# Reading a Nanobody Interface on the YscD Cytoplasmic Domain

How does a small binder hold a surface that is greasy in the middle and charged at the edges? That is the problem this site poses. The target is the YscD cytoplasmic domain-containing protein, from a family known for its role in bacterial type III secretion. Nonpolar strand residues need nonpolar partners, while nearby acidic and basic side chains need opposite charges. The binder is a nanobody, which reaches the target mainly through its three variable loops, CDR1, CDR2 and CDR3.

All structures and outcomes here are computed from models of the interface; none has been measured by experiment.

Target sequence: MEELVVQVGTRHGRVAEVFRSGGERITFGRGYDNSLILTDPYIAPTQVAVEQRDGEWFVDVLDDTNPTRLNSHEISGAGHAIASGDQLSIGRSRLTLFSSSQPV

Starting nanobody: QVQLQESGGGLEQPGGSLRLSCATSGVLSNLITIGWYRQAPGKQRELVATFLSNGTRLYADFVEGRFTISRDNAKNTVYLQMNGLRPEDTAVYYCHALLLNTATRRFVDYWGQGTQVTVSS

Modelled complex:
Amino acid sequence: MEELVVQVGTRHGRVAEVFRSGGERITFGRGYDNSLILTDPYIAPTQVAVEQRDGEWFVDVLDDTNPTRLNSHEISGAGHAIASGDQLSIGRSRLTLFSSSQPV
Amino acid sequence: QVQLQESGGGLEQPGGSLRLSCATSGVLSNLITIGWYRQAPGKQRELVATFLSNGTRLYADFVEGRFTISRDNAKNTVYLQMNGLRPEDTAVYYCHALLLNTATRRFVDYWGQGTQVTVSS
Repeated sequence: MEELVVQVGTRHGRVAEVFRSGGERITFGRGYDNSLILTDPYIAPTQVAVEQRDGEWFVDVLDDTNPTRLNSHEISGAGHAIASGDQLSIGRSRLTLFSSSQPV
Repeated sequence: QVQLQESGGGLEQPGGSLRLSCATSGVLSNLITIGWYRQAPGKQRELVATFLSNGTRLYADFVEGRFTISRDNAKNTVYLQMNGLRPEDTAVYYCHALLLNTATRRFVDYWGQGTQVTVSS
């Protein structure tokens, strides 16, 4: 079972939580149906999904009303590969992602 | 075997300072995070401050600039400098490390036994 760890913080170095999941698809958004709920008006009700495909993790942008950035690059659509240590930025949140399949 | 040993807790007055130390032993291979949690009586354990593997330092909102996490790799020690202490900071403070075991592909938590910080009201 592959795991994902998400260190949730802000651009100002504030930490909100550490999130862990063994699931194959997790969603981030301000809605209560998300795997990781981010209380922020600049985050869509469901903004991104992080999904494991063939032992690798990918980010799919599900709502692009507000920007999603991966390592400072704005992204849209599906299929953006992530590596351990990558930073996903949505709203005021900065999410550092670590995959159990990729040593740091 | 990875082991974490906290020290430096104690009794302080409001506005006072304490420095907590977490001595680490064993091999910290594939370290993801290392830092501090706290737990007050009747409350859930909560993150105070942490280092990420890339060197980024993160702090809980309640820290409000009063605490500073630091690391001395030569001494294998992580510190929490606590200034401007308040009665609500009273808790057991735990050192925590998260490592990746690459053979099992699982994240592994290591916890210290904790050090008591008490700030008089």

Residues are numbered sequentially along each chain, not by an antibody scheme. On the target, Leu4, Val5, Val18, Thr96 and Phe98 lie in strands, as does the basic Arg20. Glu2, Glu3, Arg14, Val15 and Ser100 lie in loops.

In the starting model, the binder's Phe107 (CDR3) packs across target residues Glu3, Leu4, Val5, Phe98, Ser99 and Ser100. Binder Leu52 and Leu58 (CDR2) cover Gln7 and its neighbors. Three salt bridges join binder Asp61 to target Arg14, binder Arg105 to target Glu2, and binder Asp109 to target Arg20. Each mutant below is compared with the incumbent, the best design so far.

## Mutant 1

Q: Would Leu100Ser plus Phe107Asp strengthen how the binder grips the target?

A: No, the pair is predicted to weaken the grip severely. Both positions are in CDR3. In the incumbent, Leu100 packs on target Ser100, and Phe107 covers the strand residues and bonds through its backbone to Glu3 and Arg20. The mutant has no reliable modelled placement, so its new contacts can't be read. A likely factor is that Asp107 puts a charge where a nonpolar ring had been. The incumbent stays.

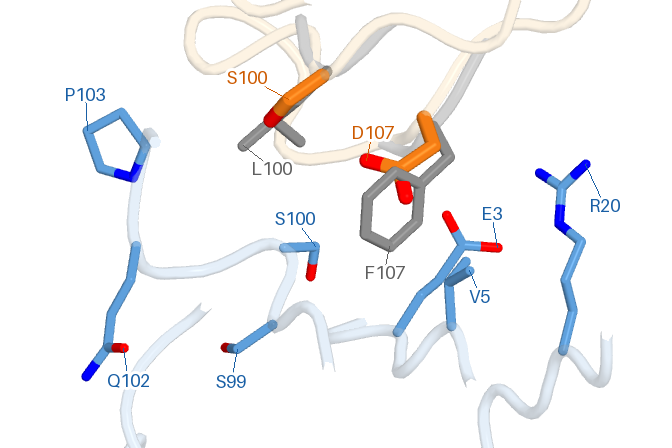
Close-up of Phe107Asp and Leu100Ser, laid onto the earlier design's pose, with the old side chains gray, the new ones orange and target residues including Glu3, Val5, Arg20 and Ser100 blue. Dashes in these pictures mark polar contacts in a single prediction; the text goes by what most predictions agree on, which may be fewer bonds.

## Mutant 2

Q: Which better describes the Thr50Ser, Phe107Met variant: a stronger binder than the incumbent, or a weaker one?

A: A much weaker one, by prediction. Thr50, in CDR2, makes only slight contact with target Gln7. Phe107 is the broad CDR3 contact over Leu4, Val5 and Phe98. The model can't settle the mutant at the site. Met107 is still nonpolar but lacks an aromatic ring, which may matter here, though the two mutations aren't separated. Neither is carried forward.

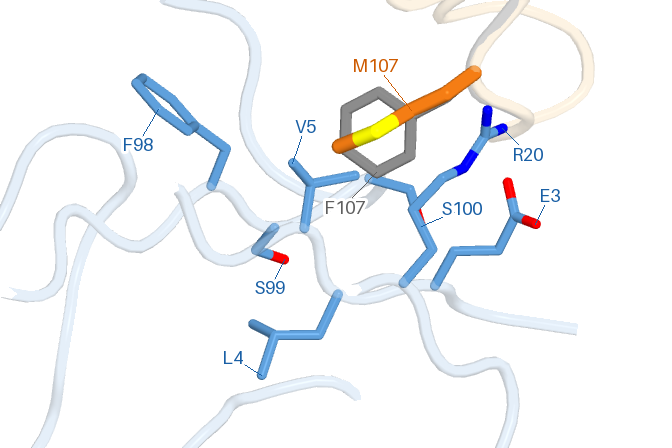
Close-up of Phe107Met, laid onto the earlier design's pose, with target residues including Leu4, Val5, Phe98 and Ser100.

## Mutant 3

Q: Which direction does the affinity for the target move with Leu31Ile, Ser53Ala and Leu100Tyr?

A: Steeply downward, as modelled. Leu31 (CDR1) lightly touches target Val104, Ser53 (CDR2) lightly touches Phe98 and Val104, and Leu100 (CDR3) packs on Ser100. No dependable pose emerges for the mutant. Tyr100 is bulkier and more polar than leucine, which may be poorly accommodated, but these modest contacts don't fully explain so large a drop. The incumbent is unchanged.

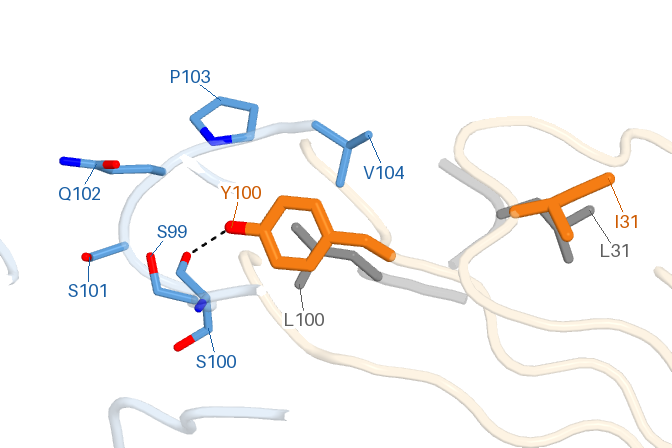
Close-up of Leu100Tyr and Leu31Ile, with target residues including Ser100, Pro103 and Val104.

## Mutant 4

Q: Verdict on Leu58Ala with Thr102Ile?

A: Strongly detrimental, by prediction. Leu58, in CDR2, packs on target Gln7, Gly13 and Val15; Thr102, in CDR3, packs on Pro103. With both replaced, the binder's position becomes uncertain. Ala58 is nonpolar but much smaller, so it probably covers less of that surface. The contacts don't show why Ile102 would hurt, and its share is unknown. The starting design remains the reference.

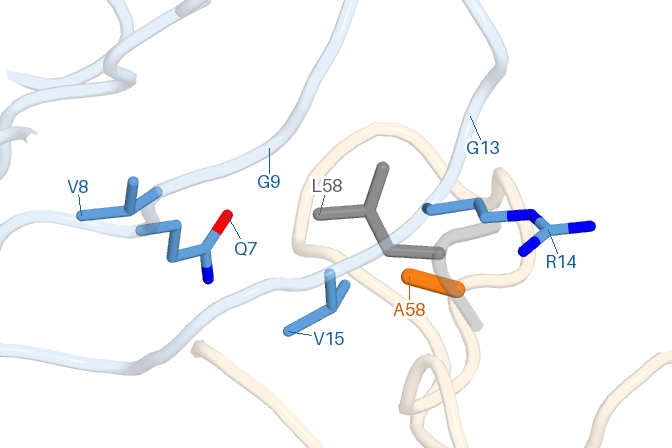
Close-up of Leu58Ala, with target residues including Gln7, Gly13, Arg14 and Val15.

## Mutant 5

Q: What's the triple mutation Leu100Phe, Phe107His, Asp109Tyr likely to do to binding?

A: Likely diminish it greatly, according to the model. All three sit in CDR3. Leu100 packs on target Ser100, Phe107 spans the strand surface, and Asp109 forms a salt bridge with Arg20. The mutant can't be placed with confidence. Tyr109 has no negative charge to pair with Arg20, a plausible part of the loss, but three changes at once leave the blame shared. None is kept.

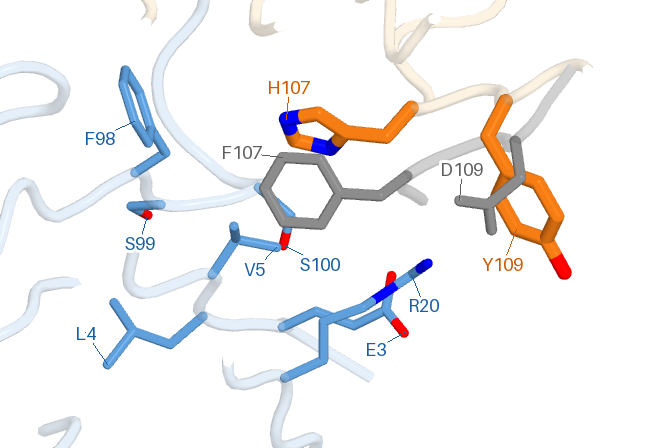
Close-up of Phe107His and Asp109Tyr, laid onto the earlier design's pose, with target residues including Val5, Arg20 and Phe98.

## Mutant 6

Q: Relative to the incumbent, is the Arg57Pro, Ala103Gly, Arg105Ser variant a tighter or a looser binder of the target?

A: Far looser, by prediction. Arg57 (CDR2) only grazes target Gly13, and Ala103 (CDR3) has no steady contact. Arg105 (CDR3) does more: it pairs with Glu2, packs on Ser100 and bonds to Ser100 through its backbone. The mutant's pose is unreliable. Ser105 lacks the positive charge that answers Glu2, which is the clearest loss on paper. The incumbent holds.

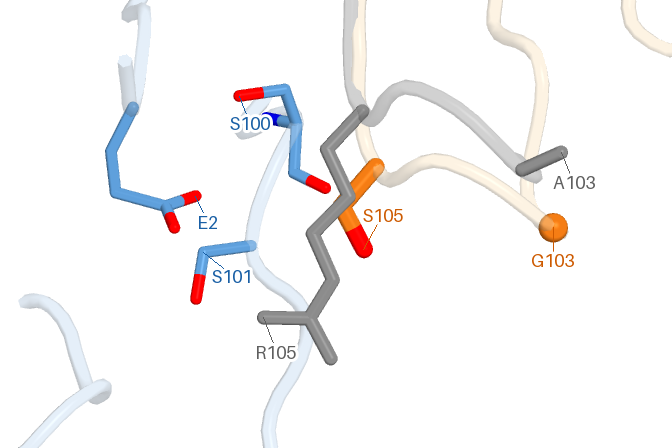
Close-up of Arg105Ser and Ala103Gly, with target residues Glu2, Ser100 and Ser101.

## Mutant 7

Q: Would Leu58Asp, Tyr59Thr and Asp109Asn strengthen how the binder grips the target?

A: No, the modelled grip becomes much weaker. In CDR2, Leu58 packs on target Gln7, Gly13 and Val15, while Tyr59 makes backbone-to-backbone hydrogen bonds with Gly13 and Val15. In CDR3, Asp109 pairs with Arg20. The model loses a trustworthy placement for the mutant. Asp58 brings charge to a spot held by nonpolar packing, a probable contributor among the three. All are dropped.

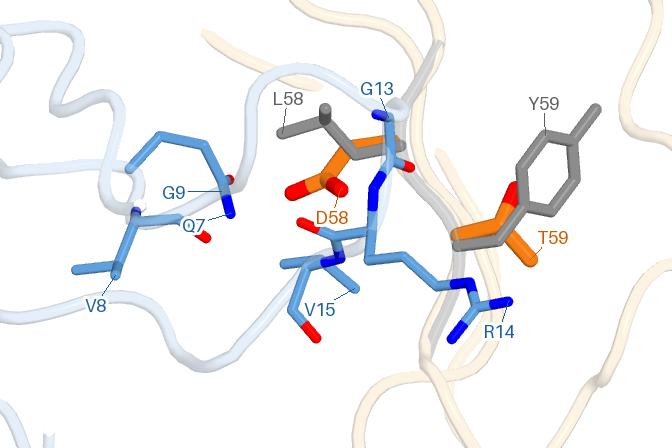
Close-up of Leu58Asp and Tyr59Thr, laid onto the earlier design's pose, with target residues including Gln7, Gly13 and Val15.

## Mutant 8

Q: Which better describes the Ile32Val, Ser53Asn, Leu98Ile variant: a stronger binder than the incumbent, or a weaker one?

A: A stronger one, by prediction. In CDR1, Ile32 packs on target Phe98, and Val32 packs on both Phe98 and Val104. In CDR2, Ser53 only brushes those two residues, whereas Asn53 packs on them. In CDR3, Leu98 packs on Val5, but Ile98 only lightly touches Val18 and Arg20.

Elsewhere, the side chain of binder Asn30 gains a hydrogen bond to the backbone of Val104 and Leu100 now packs on Val104, while Thr102 gives up Pro103. The fuller cover of nonpolar Val104 may help, though the mutations aren't tested apart. All three are carried forward in the new incumbent.

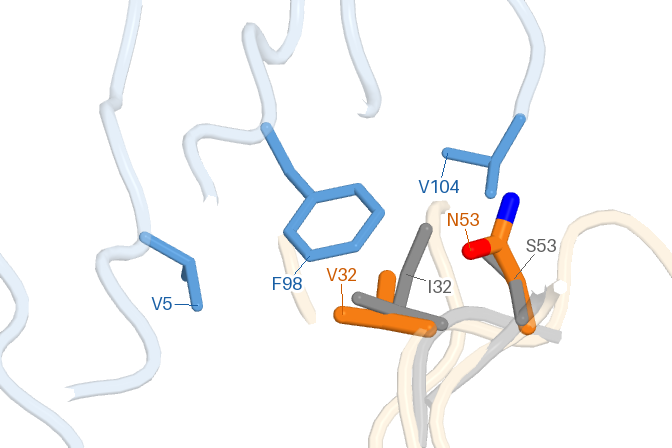
Close-up of Ile32Val and Ser53Asn, with target residues Val5, Phe98 and Val104.

## Mutant 9

Q: Which direction does the affinity for the target move with Leu58Phe, Arg106His and Phe107Ser?

A: Sharply downward, as predicted. Leu58 (CDR2) packs on target Gln7, Gly13 and Val15. In CDR3, Arg106 forms a salt bridge with Glu3, and Phe107 covers Leu4, Val5 and Phe98. The mutant's contacts can't be trusted because its pose is unsettled. Small, polar Ser107 can't replace the nonpolar cover of phenylalanine, which probably counts, alongside unknown effects from the other two. The incumbent from mutant 8 remains.

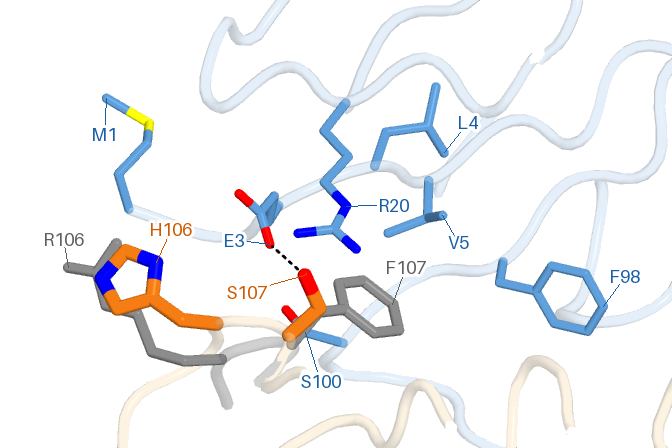
Close-up of Phe107Ser and Arg106His, with target residues including Glu3, Leu4, Val5 and Phe98.

## Mutant 10

Q: Verdict on Thr33Ile with Arg106Lys?

A: Beneficial, by prediction. Thr33, in CDR1, barely meets target Gln7, while Ile33 packs on it. In CDR3, Arg106 forms a salt bridge with Glu3; Lys106 keeps that bridge and also packs on Glu3. Binder Leu52 gains packing on Phe98.

There are costs: Asn30 loses its hydrogen bond to the backbone of Val104, and Asn53 no longer packs on Val104. The larger nonpolar side chain at 33 and the retained positive charge at 106 both fit the result, but their shares are unresolved. Both mutations join the incumbent.

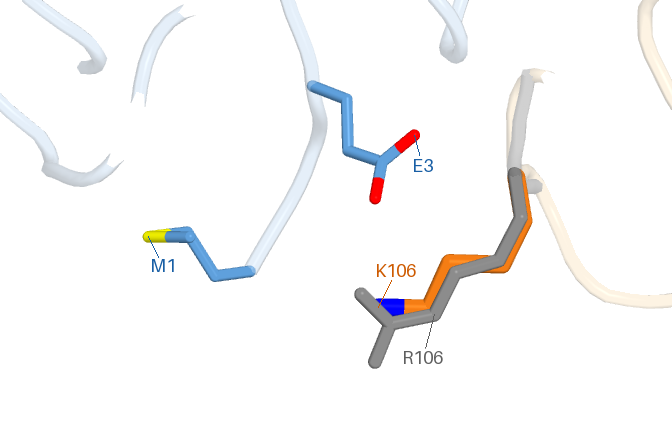
Close-up of Arg106Lys, with target residues Met1 and Glu3.

## Mutant 11

Q: What's the combination Val32Phe, Tyr59Ile, Lys106His likely to do to binding?

A: Likely diminish it greatly, by the model's estimate. Val32 (CDR1) packs on target Phe98 and Val104, Tyr59 (CDR2) hydrogen-bonds backbone to backbone with Gly13 and Val15, and Lys106 (CDR3) pairs with Glu3. The mutant has no convincing pose. Histidine is mostly uncharged near neutral pH, so His106 may pair less well with Glu3. Which mutation costs most is unclear, and none is adopted.

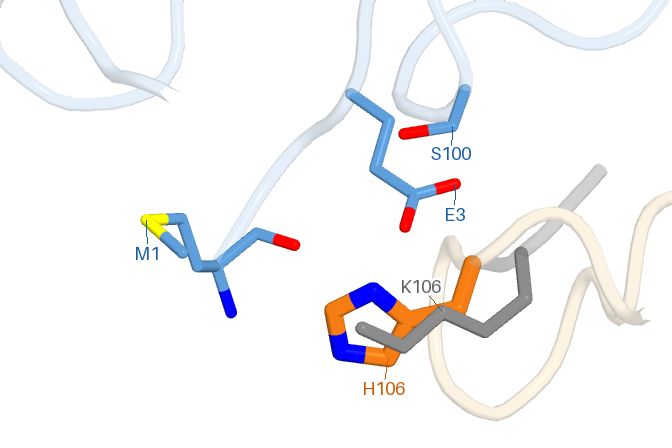
Close-up of Lys106His, with target residues Met1, Glu3 and Ser100.

## Mutant 12

Q: Relative to the incumbent, is the Arg105Asn, Phe107Val variant a tighter or a looser binder of the target?

A: Much looser, by prediction. Both residues are in CDR3. Arg105 packs on and pairs with target Glu2 and makes a backbone hydrogen bond to Ser100. Phe107 spreads from Glu3 to Ser100. The mutant's placement is too uncertain to interpret. Asn105 is polar but uncharged, so it can't form the salt bridge with Glu2; smaller Val107 may add to the loss. The incumbent stands.

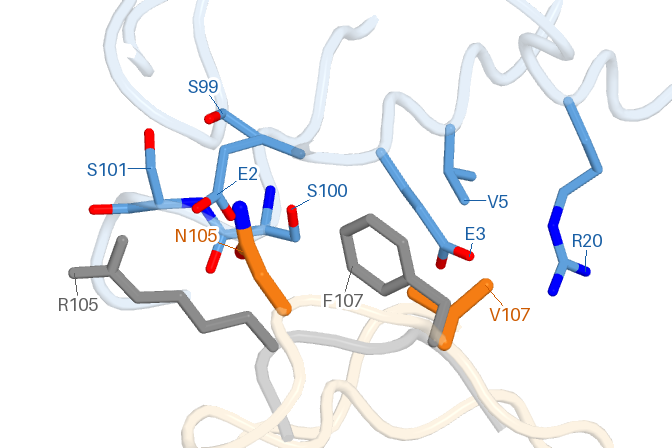
Close-up of Phe107Val and Arg105Asn, laid onto the earlier design's pose, with target residues including Glu2, Val5, Arg20 and Ser100.

## Mutant 13

Q: Would Leu52Asn plus Lys106Met strengthen how the binder grips the target?

A: No, the grip is predicted to weaken, and plainly so. In CDR2, Leu52 packs on target Gln7, Thr96 and Phe98; Asn52 hydrogen-bonds to Gln7 and still packs on Phe98, but loses Thr96. In CDR3, Lys106 holds Glu3 by a salt bridge, whereas Met106 packs on Met1 instead.

Binder Thr50 gains a hydrogen bond to Gln7, and Leu58 packs on Arg14. These gains don't appear to repay the lost charge pairing and nonpolar packing. The incumbent keeps Leu52 and Lys106.

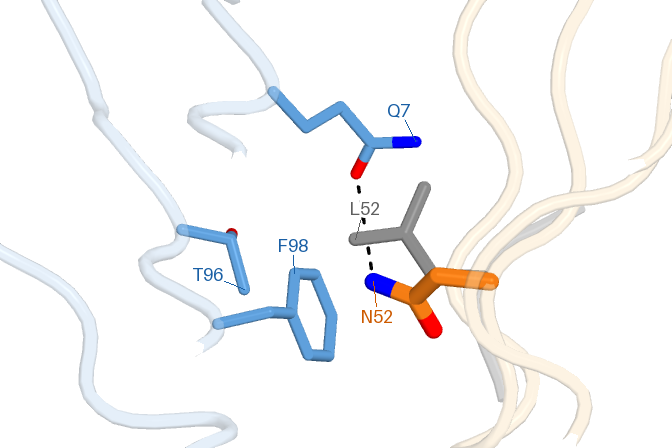
Close-up of Leu52Asn, with target residues Gln7, Thr96 and Phe98.

## Mutant 14

Q: Which better describes the Ile33Ser, Arg105Ser variant: a stronger binder than the incumbent, or a weaker one?

A: A far weaker one, as computed. In CDR1, Ile33 packs on target Gln7, while Ser33 hydrogen-bonds to it. In CDR3, Arg105 pairs with Glu2; Ser105 keeps only the backbone hydrogen bond to Ser100.

Asn30 regains its hydrogen bond to the backbone of Val104, and Asn53 packs on Val104. Against that, Leu52 loses Phe98, Leu58 loses Gln7, and Lys106 loses its salt bridge with Glu3. Fewer charge pairs probably matter, though the two mutations can't be ranked. Neither is kept.

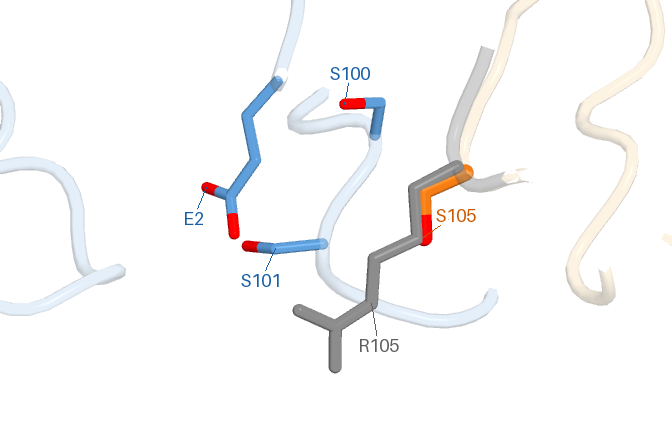
Close-up of Arg105Ser, with target residues Glu2, Ser100 and Ser101.

## Mutant 15

Q: Which direction does the affinity for the target move with Asn30Ile, Thr50Gln and Asn53Trp?

A: Well downward, in the prediction. In CDR1, Asn30 lightly touches target Val104, and Ile30 packs on Pro103. In CDR2, Thr50 and Gln50 alike make slight contact with Gln7 and Val15, while Asn53 grazes Phe98 and Val104 and Trp53 packs on both, plus Gly85.

Yet Val32 loses Val104, Leu52 loses Phe98, and Tyr59 loses its backbone bond with Gly13. Trp53's bulk may disturb its neighbors, but the contacts don't prove it. The incumbent remains.

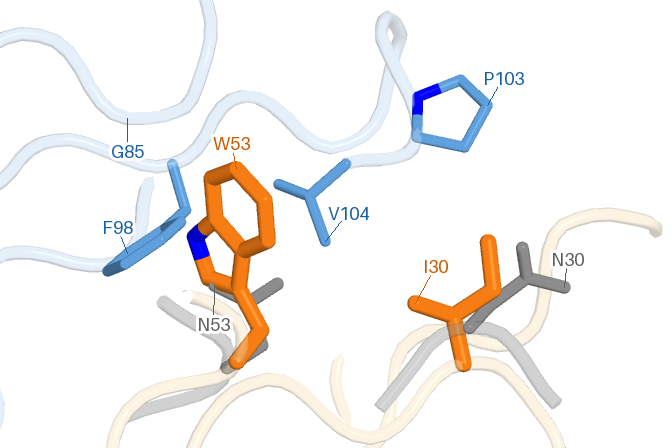
Close-up of Asn53Trp and Asn30Ile, with target residues Gly85, Phe98, Pro103 and Val104.

## Mutant 16

Q: Verdict on Leu52Tyr, Asn53Met and Lys106Asn?

A: Highly detrimental, by prediction. In CDR2, Leu52 packs on target Gln7, Thr96 and Phe98, and Asn53 touches Phe98 and Val104. In CDR3, Lys106 pairs with Glu3. The model offers no firm arrangement for the mutant. Asn106 has no charge to offer Glu3, a reasonable partial explanation; the effects of Tyr52 and Met53 can't be separated from it. All three are set aside.

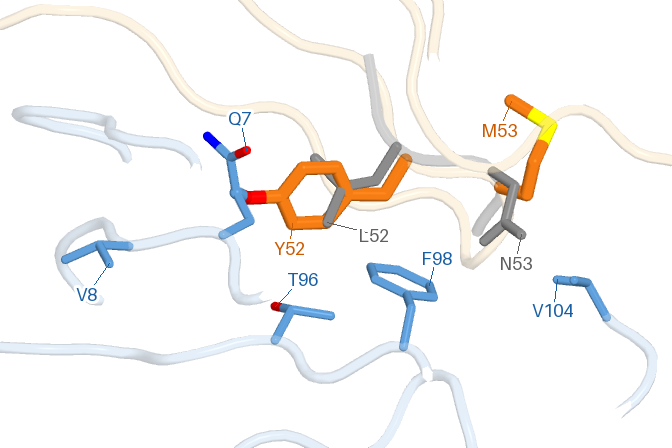
Close-up of Leu52Tyr and Asn53Met, with target residues including Gln7, Thr96, Phe98 and Val104.

## Mutant 17

Q: What's the set Val32Ala, Leu58Phe, Phe107Tyr likely to do to binding?

A: Likely diminish it by a wide margin, the model suggests. Val32 (CDR1) packs on target Phe98 and Val104, Leu58 (CDR2) on Gln7, Gly13 and Val15, and Phe107 (CDR3) on the central strand surface. The mutant isn't confidently docked. Tyr107 keeps an aromatic ring but adds a polar hydroxyl, which may suit this nonpolar contact less well. The three effects remain entangled, and the incumbent is retained.

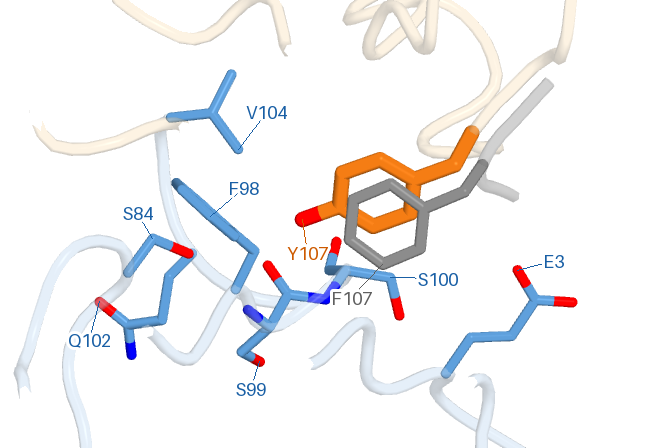
Close-up of Phe107Tyr, laid onto the earlier design's pose, with target residues including Glu3, Phe98, Ser100 and Val104.

## Mutant 18

Q: Relative to the incumbent, is the Thr50Gly, Phe107Ile, Asp109Tyr variant a tighter or a looser binder of the target?

A: Considerably looser, by prediction. Thr50 (CDR2) has slight contact with target Gln7 and Val15. In CDR3, Phe107 covers Leu4, Val5 and Phe98, and Asp109 pairs with Arg20. The mutant's binding pose is left in doubt. Ile107 stays nonpolar but has no aromatic ring, and Tyr109 carries no charge for Arg20; either could contribute. The incumbent is untouched.

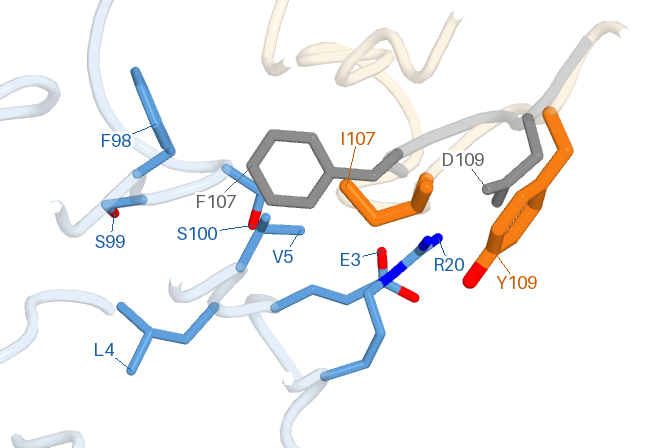
Close-up of Phe107Ile and Asp109Tyr, laid onto the earlier design's pose, with target residues including Leu4, Val5, Arg20 and Phe98.

## Mutant 19

Q: Would Arg57Thr plus Ile98Lys strengthen how the binder grips the target?

A: No, a much weaker grip is predicted. Arg57 (CDR2) barely reaches target Gly13. Ile98 (CDR3) lightly touches Val5, Val18 and Arg20. The model can't position the mutant with any assurance. Lys98 would bring a positive charge close to the positively charged Arg20, a likely source of repulsion, though Arg57Thr isn't tested alone. Neither mutation is carried forward.

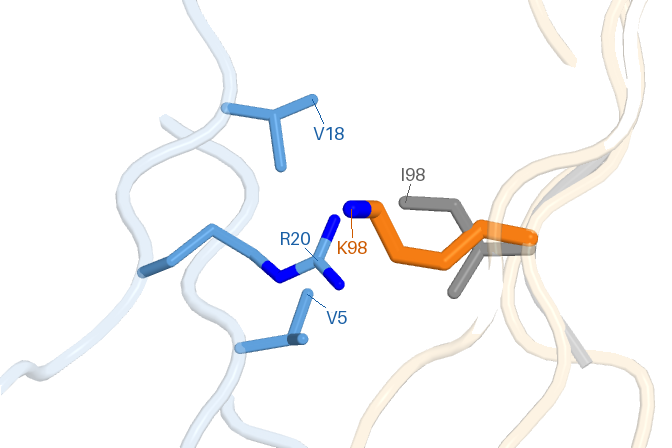
Close-up of Ile98Lys, laid onto the earlier design's pose, with target residues Val5, Val18 and Arg20.

## The best design

The best design overall is the incumbent set by mutant 10. It carries Ile32Val, Thr33Ile, Ser53Asn, Leu98Ile and Arg106Lys, and is predicted to be far better than the starting nanobody.

Final nanobody: QVQLQESGGGLEQPGGSLRLSCATSGVLSNLVIIGWYRQAPGKQRELVATFLNNGTRLYADFVEGRFTISRDNAKNTVYLQMNGLRPEDTAVYYCHAILLNTATRKFVDYWGQGTQVTVSS

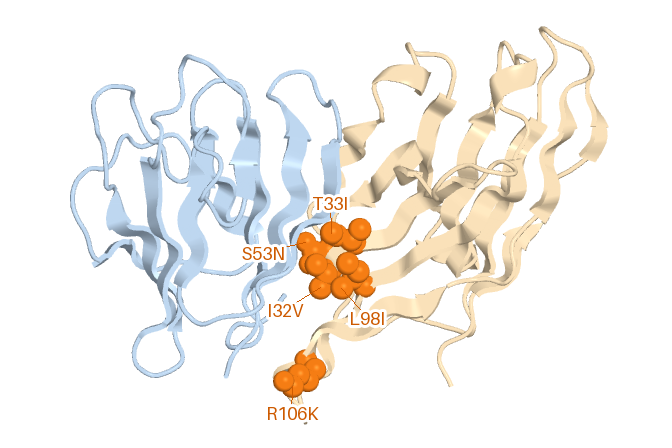
The whole final complex, with the target pale blue, the binder pale orange and the side chains that differ from the start shown as orange spheres.

## What this target wants from a binder

The predictions favor a nonpolar center ringed by matched charges. Binder position 107 carries the broadest contact, over target Leu4, Val5 and Phe98, and phenylalanine is favored there: Asp, Met, His, Ser, Val, Tyr and Ile all appear only in much weaker predicted variants. Each came with other mutations, so the cost of any one is uncertain.

Leucine is favored at binder positions 52, 58 and 100. The replacements tried there, whether smaller, bulkier or polar, all fall in losing combinations. Position 33 seems to prefer nonpolar isoleucine against Gln7, and position 32 a valine against Phe98 and Val104. Asn53 and Ile98 belong to the best design, but their separate value is unproven.

At the rim, the predictions favor a positive charge at 105 for target Glu2, a positive charge at 106 for Glu3, and a negative charge at 109 for Arg20. Variants that lose these charges are all predicted to be weaker, again in company. Binder Asp61, paired with Arg14, was never varied, so its importance is untested.

What to avoid, on this evidence, is polar or charged replacement in the nonpolar center, loss of charge at the rim, and added positive charge near Arg20. A new contact is not enough by itself: Trp53 and Asn52 each gained one in variants predicted to be weaker, as contacts elsewhere were lost.